The starting design is a nanobody modelled against a bAvd-like domain-containing protein from the Parcubacteria group. It lies against a mostly helical surface, using all three CDR loops and part of its framework.

Target sequence: MTELKICYLLWHSFLIDLPRLTRYTLGVKIDNLFTELLGITIAAQYTKRTDKLEFLEELNRKFDNLKYFITILWEAKGLSAGKYAQLSQKLTRIGQMLGGWIALLKRNSPN

Starting nanobody: QVQLQESGGGLVQAGGSLRLSCAASGNISDFVYIGWYRQAPGKEREFVAAIFRTGFTLYADSVKGRFTISRDNAKNTVYLQMNSLKPEDTAVYYCASGLSDYWGQGTQVTVSS

In silico complex, binder last:
Amino acid sequence: MTELKICYLLWHSFLIDLPRLTRYTLGVKIDNLFTELLGITIAAQYTKRTDKLEFLEELNRKFDNLKYFITILWEAKGLSAGKYAQLSQKLTRIGQMLGGWIALLKRNSPN
Amino acid sequence: QVQLQESGGGLVQAGGSLRLSCAASGNISDFVYIGWYRQAPGKEREFVAAIFRTGFTLYADSVKGRFTISRDNAKNTVYLQMNSLKPEDTAVYYCASGLSDYWGQGTQVTVSS
Repeated sequence: MTELKICYLLWHSFLIDLPRLTRYTLGVKIDNLFTELLGITIAAQYTKRTDKLEFLEELNRKFDNLKYFITILWEAKGLSAGKYAQLSQKLTRIGQMLGGWIALLKRNSPN
Repeated sequence: QVQLQESGGGLVQAGGSLRLSCAASGNISDFVYIGWYRQAPGKEREFVAAIFRTGFTLYADSVKGRFTISRDNAKNTVYLQMNSLKPEDTAVYYCASGLSDYWGQGTQVTVSS
């Protein structure tokens, strides 16, 4: 998913500027979640349609965790309001696309 | 750039076991994840299993319970233990680092009935 990759690159540009303590705690946690989401997305691309739903449901669970930890980072003053707003806008779009993909697979399975 | 090399393929009877290796030329812990994929003749490449930097693992439904992916950082190697092999597991198996277009050379696994 191109949108997820763009969001990760934006996040990664912010990660470099995080305070050292926050970078190695919440920063690493968020980065790990992002990279897991990217990897699951790639795995889903190489998975039969009938089997994709399990991967997308795992993706959705990790995505919810990602949003939660990004919000905590902002509340802990690790992100500026502007940086948080940029990430939140992209995360909202990604969440809509993921929900749509899951809904599509559930409607067509097992057709 | 780190290179990946597959090994451990071969011919085995149905019900048998093989262990595939994916050796990295650099520090394997630098990868976002290492994944195994397979491609049978006339079919598209499909996902088999992956292990992430965090230790999280992911399996295709068709191999759950039969295959186990693991990583040995000291040996700079990712393993795919394949048990209870079936003829439909016959394919060339590739390891890849995920986000790049780089693929290993592949290792042939042939499961006879």

Residues are numbered sequentially along each chain, with no antibody numbering scheme. Every structure and binding outcome here comes from computation rather than experiment.

The binder's CDR1 rests near target Thr35 and Gly39, and its CDR3 reaches Ile42. CDR2 extends from the target's polar Asp31, Asn32 and Glu36 to its hydrophobic Ile40 and Phe55. In the binder's framework, Tyr37, Arg45 and Phe47 gather around target Tyr46, while Lys64 forms a salt bridge with target Glu54.

The first trial, L58W, enlarges a CDR2 leucine that sits against target Ile40 and Phe55. When introduced into this binder, the swap is predicted to impair binding severely, and the model finds no reliable placement on the target. The site probably has room for a branched aliphatic chain but not for tryptophan's rigid double ring. Leu58 stays.

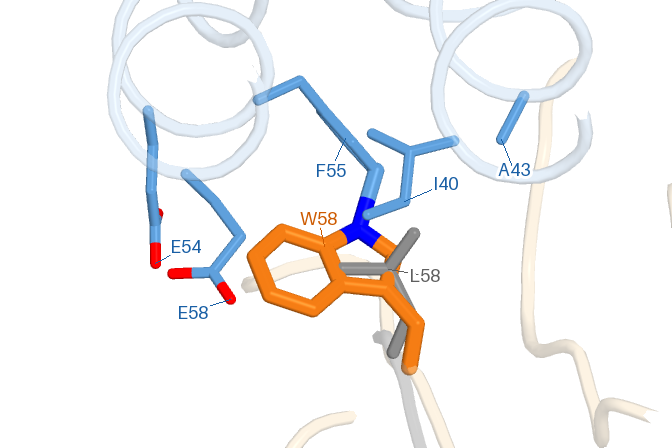
L58W near target Ile40, Phe55 and Glu58, with the old side chain in gray, the new one in orange and target residues in blue. In every panel, a dashed line is a polar contact in that particular model; some don't hold up in repeat predictions, and the text doesn't count them.

The next trial combines Y33A and T54L. The binder's Tyr33 covers target Gly39, while its Thr54 touches Asn32 and hydrogen-bonds to Glu36. In this binder, the pair sharply reduces predicted binding, leaving the complex uncertain. Alanine gives up a ring and leucine cannot form the hydrogen bond, so either could be responsible. Neither is kept.

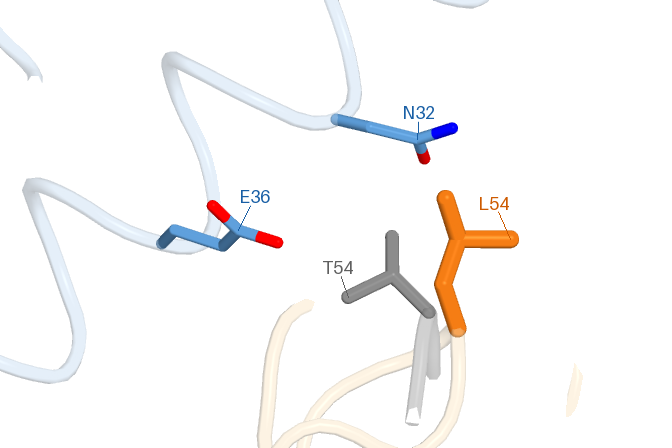
T54L beside target Asn32 and Glu36.

R53K and T54N together alter the polar part of CDR2, where Arg53 forms a salt bridge with target Asp31 and a hydrogen bond to Asn32, and Thr54 bonds to Glu36. The pair seems, in the model, to hurt binding badly and is dropped. No dependable arrangement emerges. Lysine retains the charge and asparagine the polarity, so shape may matter here, though the two effects cannot be separated.

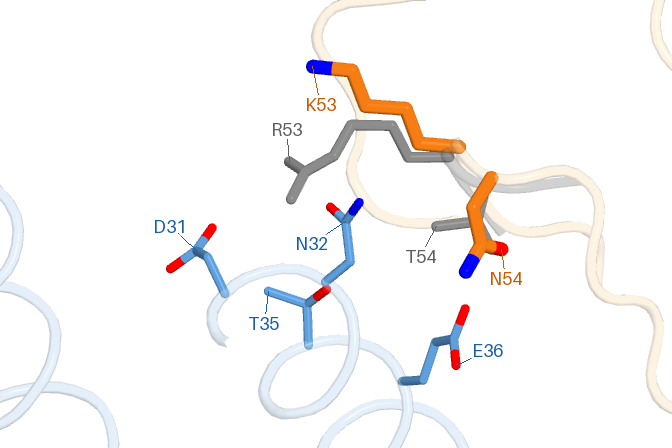
T54N and R53K laid onto the earlier design's pose, near target Asp31, Asn32, Thr35 and Glu36.

G98E adds an acidic side chain to a CDR3 glycine that only grazes target Ile42. After this swap, the binder is expected to bind far more loosely, and its position cannot be established. The sparse contacts do not explain why, although the loop may need glycine's small size or backbone freedom. Gly98 stays.

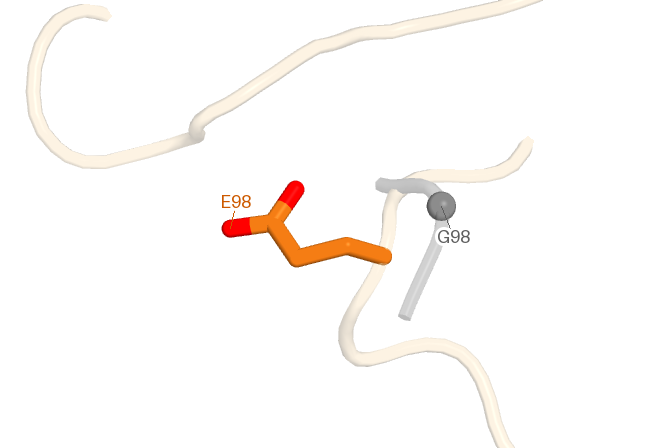
G98E, with no target residue close enough to draw.

T54S removes a methyl group from the threonine that meets target Asn32 and Glu36. The swap seems to enhance predicted affinity, and this variant becomes the best design so far. Ser54 keeps both the contact with Asn32 and the hydrogen bond to Glu36. Unchanged contacts leave the gain unexplained, but a smaller residue may position its hydroxyl more easily.

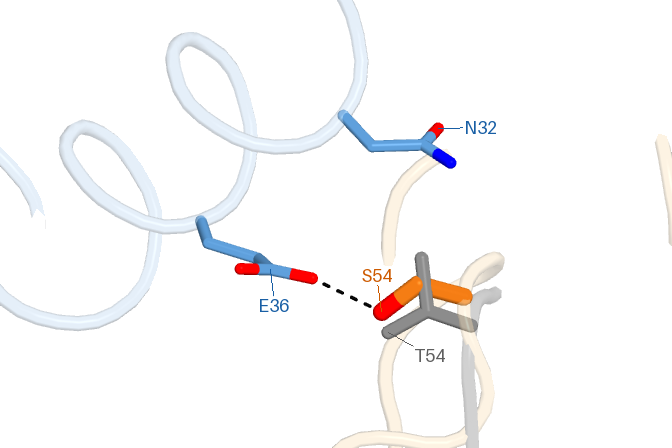
T54S beside target Asn32 and Glu36.

With Ser54 in place, the next trial is F52Y, which adds a hydroxyl to the CDR2 ring lying over target Glu36 and Gly39. Introduced into this binder, it impairs modelled binding. Tyr52 retains those neighbours, touches Thr35 and even hydrogen-bonds to the backbone of Ile40. That bond may not repay the cost of burying a polar group or shifting the ring, and Phe52 stays.

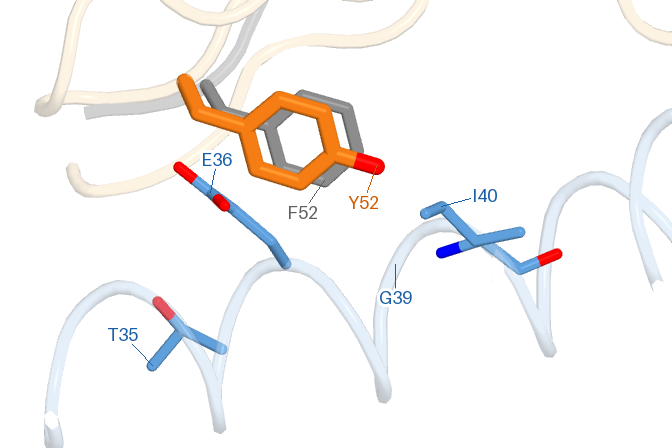
F52Y among target Thr35, Glu36, Gly39 and Ile40.

D101L replaces a CDR3 aspartate that has no lasting contact with the target. In this binder, the swap boosts predicted binding and is carried forward. Leu101 settles against target Ile42 and Tyr46, and the binder's nearby Leu99 gains a contact with Leu38. A hydrophobic side chain probably suits this patch because it covers nonpolar surface that a carboxylate, which prefers water, leaves unused.

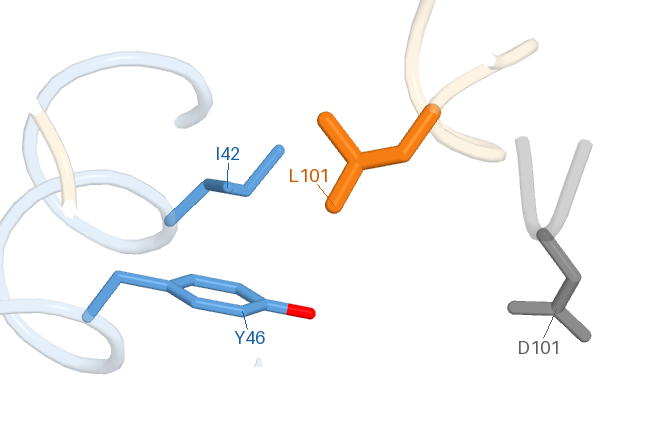
D101L near target Ile42 and Tyr46, with the old binder laid onto the new pose.

The following trial pairs F52N with L101F, changing the ring over target Glu36 and Gly39 and the leucine against Ile42 and Tyr46. The calculation suggests that the pair hurts binding greatly, and it yields no trustworthy complex. Asparagine may cover too little of the helix, or phenylalanine may crowd the leucine's site. Both swaps are discarded.

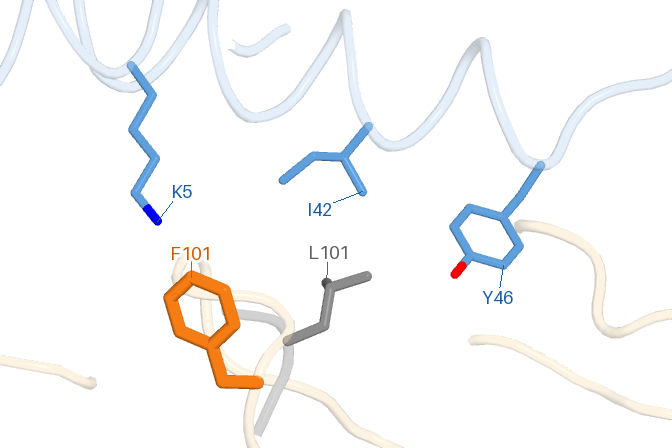
L101F laid onto the earlier design's pose, near target Lys5, Ile42 and Tyr46.

I34V shortens a CDR1 residue that makes no consistent contact with the target. After the swap, the binder is predicted to bind about as before. Val34 also stays clear of the target, which probably explains why so conservative a change matters little. The best design so far keeps Ile34.

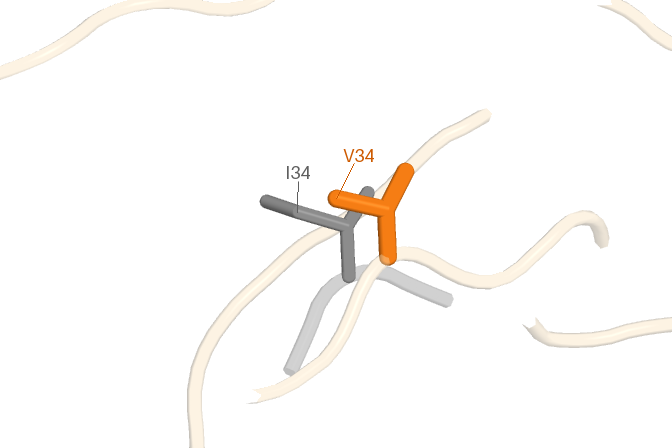
I34V, with no target residue within drawing range.

F56A removes a CDR2 ring that, in the current design, spans target Glu36, Ile40, Glu58 and Lys62. The swap seems to diminish computed affinity. Ala56 merely brushes Glu36. The ring probably contributes by covering Ile40 and the hydrocarbon stems of the charged residues around it, which a methyl group cannot reach. Phe56 stays.

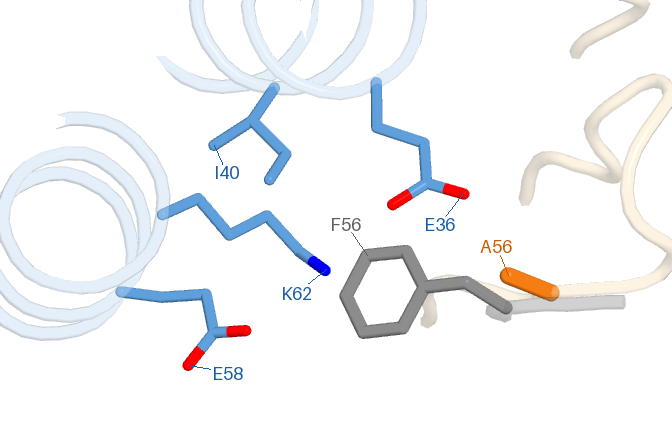
F56A with target Glu36, Ile40, Glu58 and Lys62.

Y33T puts a short, branched residue in place of the CDR1 ring over target Gly39. When introduced into this binder, it is predicted to impair binding and is not kept. Thr33 makes no sustained contact with the target. Glycine has no side chain to meet a partner halfway, so threonine may simply fall short.

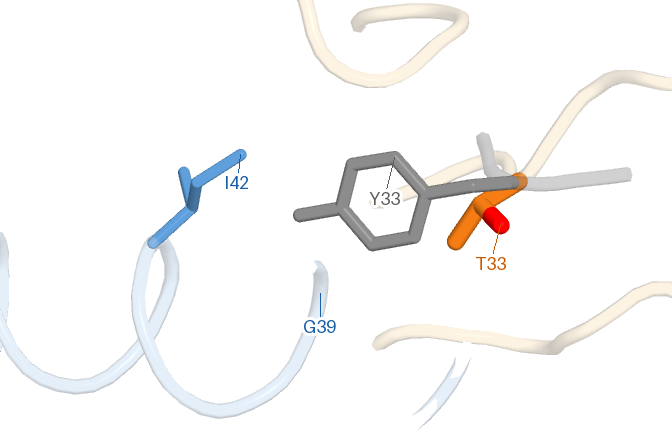
Y33T near target Gly39 and Ile42.

Y33N replaces the same tyrosine over Gly39 with an amide. In this binder, the swap does not appreciably alter predicted binding. Asn33 makes glancing contact with target Thr35 and Gly39. A ring is therefore not essential, and asparagine's slightly longer reach may distinguish it from threonine, though such light contacts explain little. Tyr33 remains.

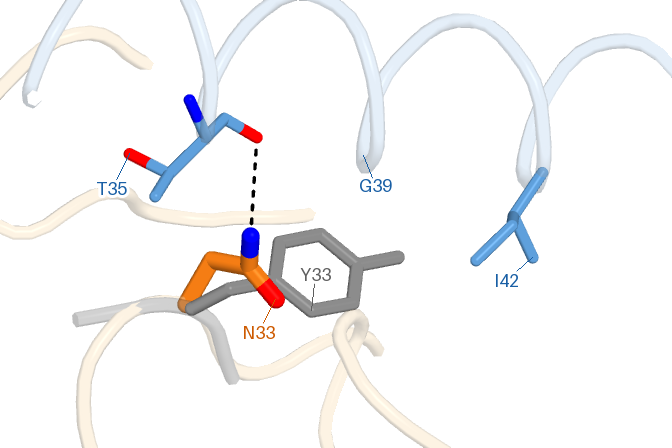
Y33N near target Thr35, Gly39 and Ile42.

F52Q and F56Y together make two CDR2 residues more polar. Phe52 lies over target Glu36 and Gly39, and Phe56 over Glu36, Ile40, Glu58 and Lys62. The pair seems to hurt modelled binding and is dropped. Gln52 hydrogen-bonds to the backbone of Glu36 but loses Gly39, Tyr56 hydrogen-bonds to Glu58, and the binder's Arg45 loses contact with target Tyr46. Neither swap can be singled out, but new hydrogen bonds again fail to ensure a gain.

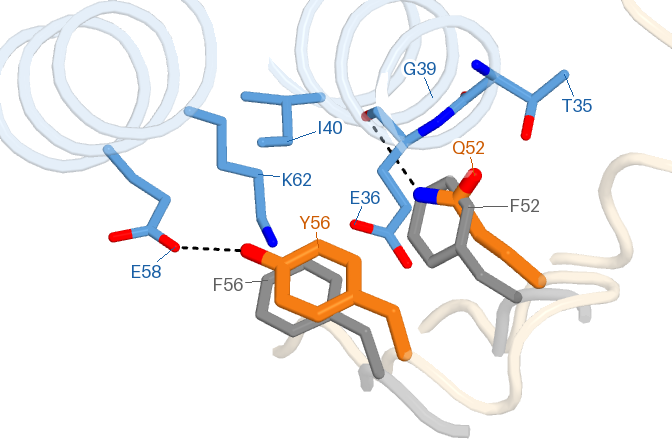
F56Y and F52Q among target Glu36, Gly39, Ile40, Glu58 and Lys62.

The next trial joins V32L, at the CDR1 valine touching target Thr35, with L58Y, at the leucine against Ile40 and Phe55. After these swaps, the binder is expected to bind much more loosely, so neither is kept. Leu32 still meets Thr35. Tyr58 touches Phe55 and Glu58 but loses Ile40, and the binder's Phe56 loses target Glu58. Together with L58W, this suggests that large rings fit poorly at binder position 58, although V32L may contribute.

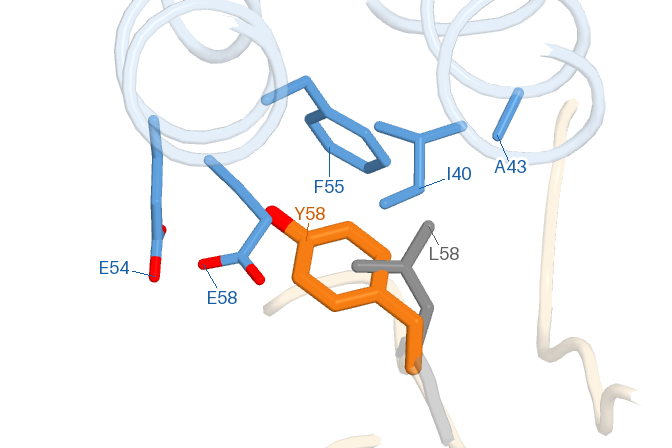
L58Y near target Ile40, Phe55 and Glu58.

V32P and Y33W change the neighbouring CDR1 residues that touch target Thr35 and Gly39, respectively. The pair seems to enhance predicted affinity, and both swaps enter the best design so far. Pro32 holds the contact with Thr35, while Trp33 spreads across Thr35, Leu38, Gly39 and Ile42. The broad indole plausibly fills the hollow above the glycine, and proline may stiffen the loop, but their shares of the gain are unknown.

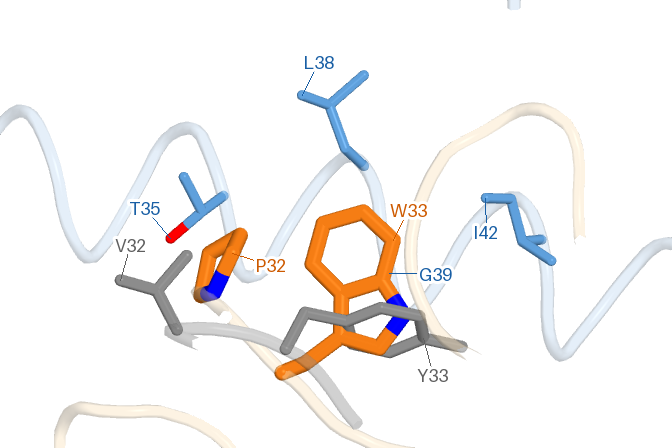
Y33W and V32P against target Thr35, Leu38, Gly39 and Ile42.

W33I exchanges the tryptophan covering those target residues for isoleucine, leaving Pro32 in place. Introduced into this binder, it impairs computed binding. Ile33 only skims Thr35 and Gly39 and reaches neither Leu38 nor Ile42. Hydrophobicity alone appears insufficient, and like threonine, isoleucine branches close to the backbone, which may suit this site poorly. Trp33 stays.

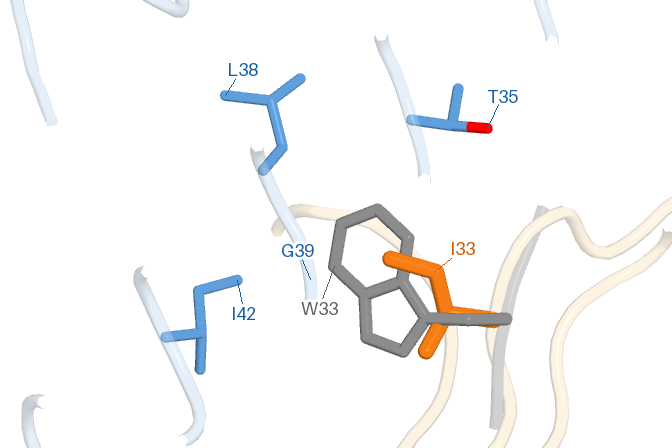
W33I near target Thr35, Leu38, Gly39 and Ile42.

Y59H changes a CDR2 tyrosine in marginal contact with target Phe55. In this binder, the swap leaves predicted binding essentially unaltered. His59 touches Phe55 just as lightly, suggesting that the position is peripheral. Tyr59 is retained.

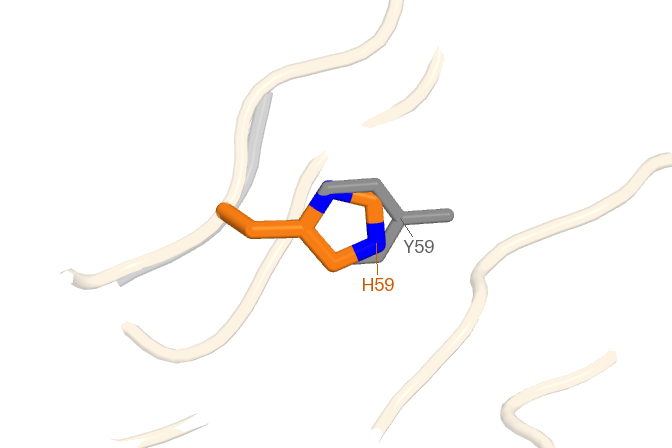
Y59H, with no target residue near enough to show.

S54N replaces the serine that touches target Asn32 and hydrogen-bonds to Glu36. The swap seems, by calculation, to hurt binding severely, and the model cannot place the binder with any certainty. Ser54 stays. Asparagine alone is thus enough to cause a large predicted loss, perhaps including the earlier one with R53K. The site probably needs a compact hydroxyl, which neither asparagine nor leucine offers.

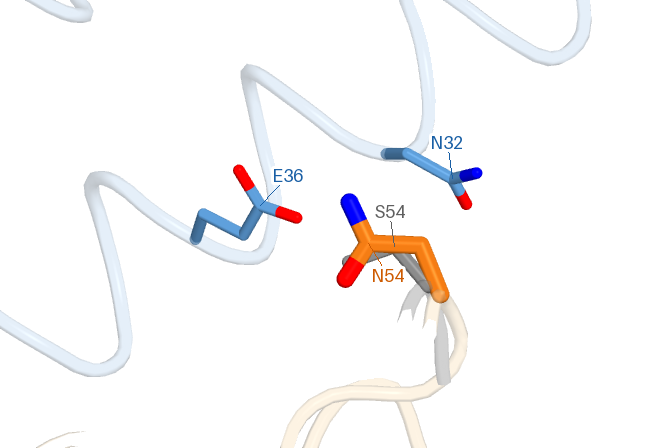
S54N laid onto the earlier design's pose, beside target Asn32 and Glu36.

The best design overall carries V32P, Y33W, T54S and D101L. It is predicted to bind far better than the starting design, and its interface is modelled with confidence.

Final nanobody: QVQLQESGGGLVQAGGSLRLSCAASGNISDFPWIGWYRQAPGKEREFVAAIFRSGFTLYADSVKGRFTISRDNAKNTVYLQMNSLKPEDTAVYYCASGLSLYWGQGTQVTVSS

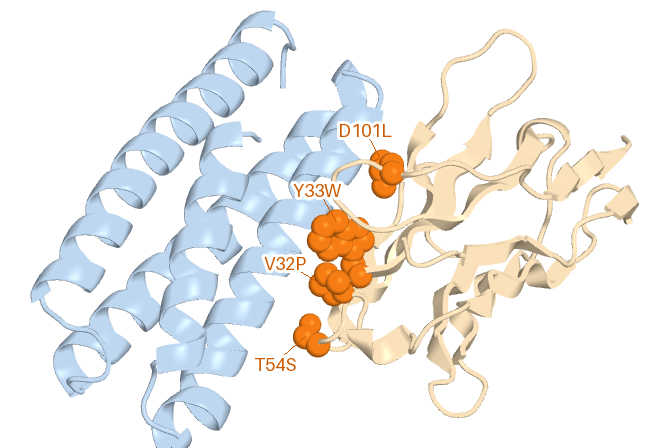
The final complex, with the target in pale blue, the binder in pale orange and side chains that differ from the start as orange spheres.

The predictions favor a binder that covers this target's helical face with closely fitted nonpolar side chains. Around target Gly39, they favor a broad tryptophan at binder position 33, accompanied by Pro32, and phenylalanine at 52. Target Ile40 is best served by the binder's Phe56 and Leu58, and the Ile42 and Tyr46 patch by leucine at 101. At the polar edge, a small hydroxyl at binder position 54, preferably serine, suits target Glu36. The binder's Arg53 pairs with target Asp31 and its framework surrounds Tyr46, although no trial isolates these contributions.

The predictions disfavor large rings at binder position 58, glutamate at 98, asparagine at 54, alanine at 56, and threonine or isoleucine at 33. They also caution against making Phe52 more polar for the sake of a hydrogen bond. The conservative swaps at 34 and 59, which have little or no contact with the target, offer no predicted gain.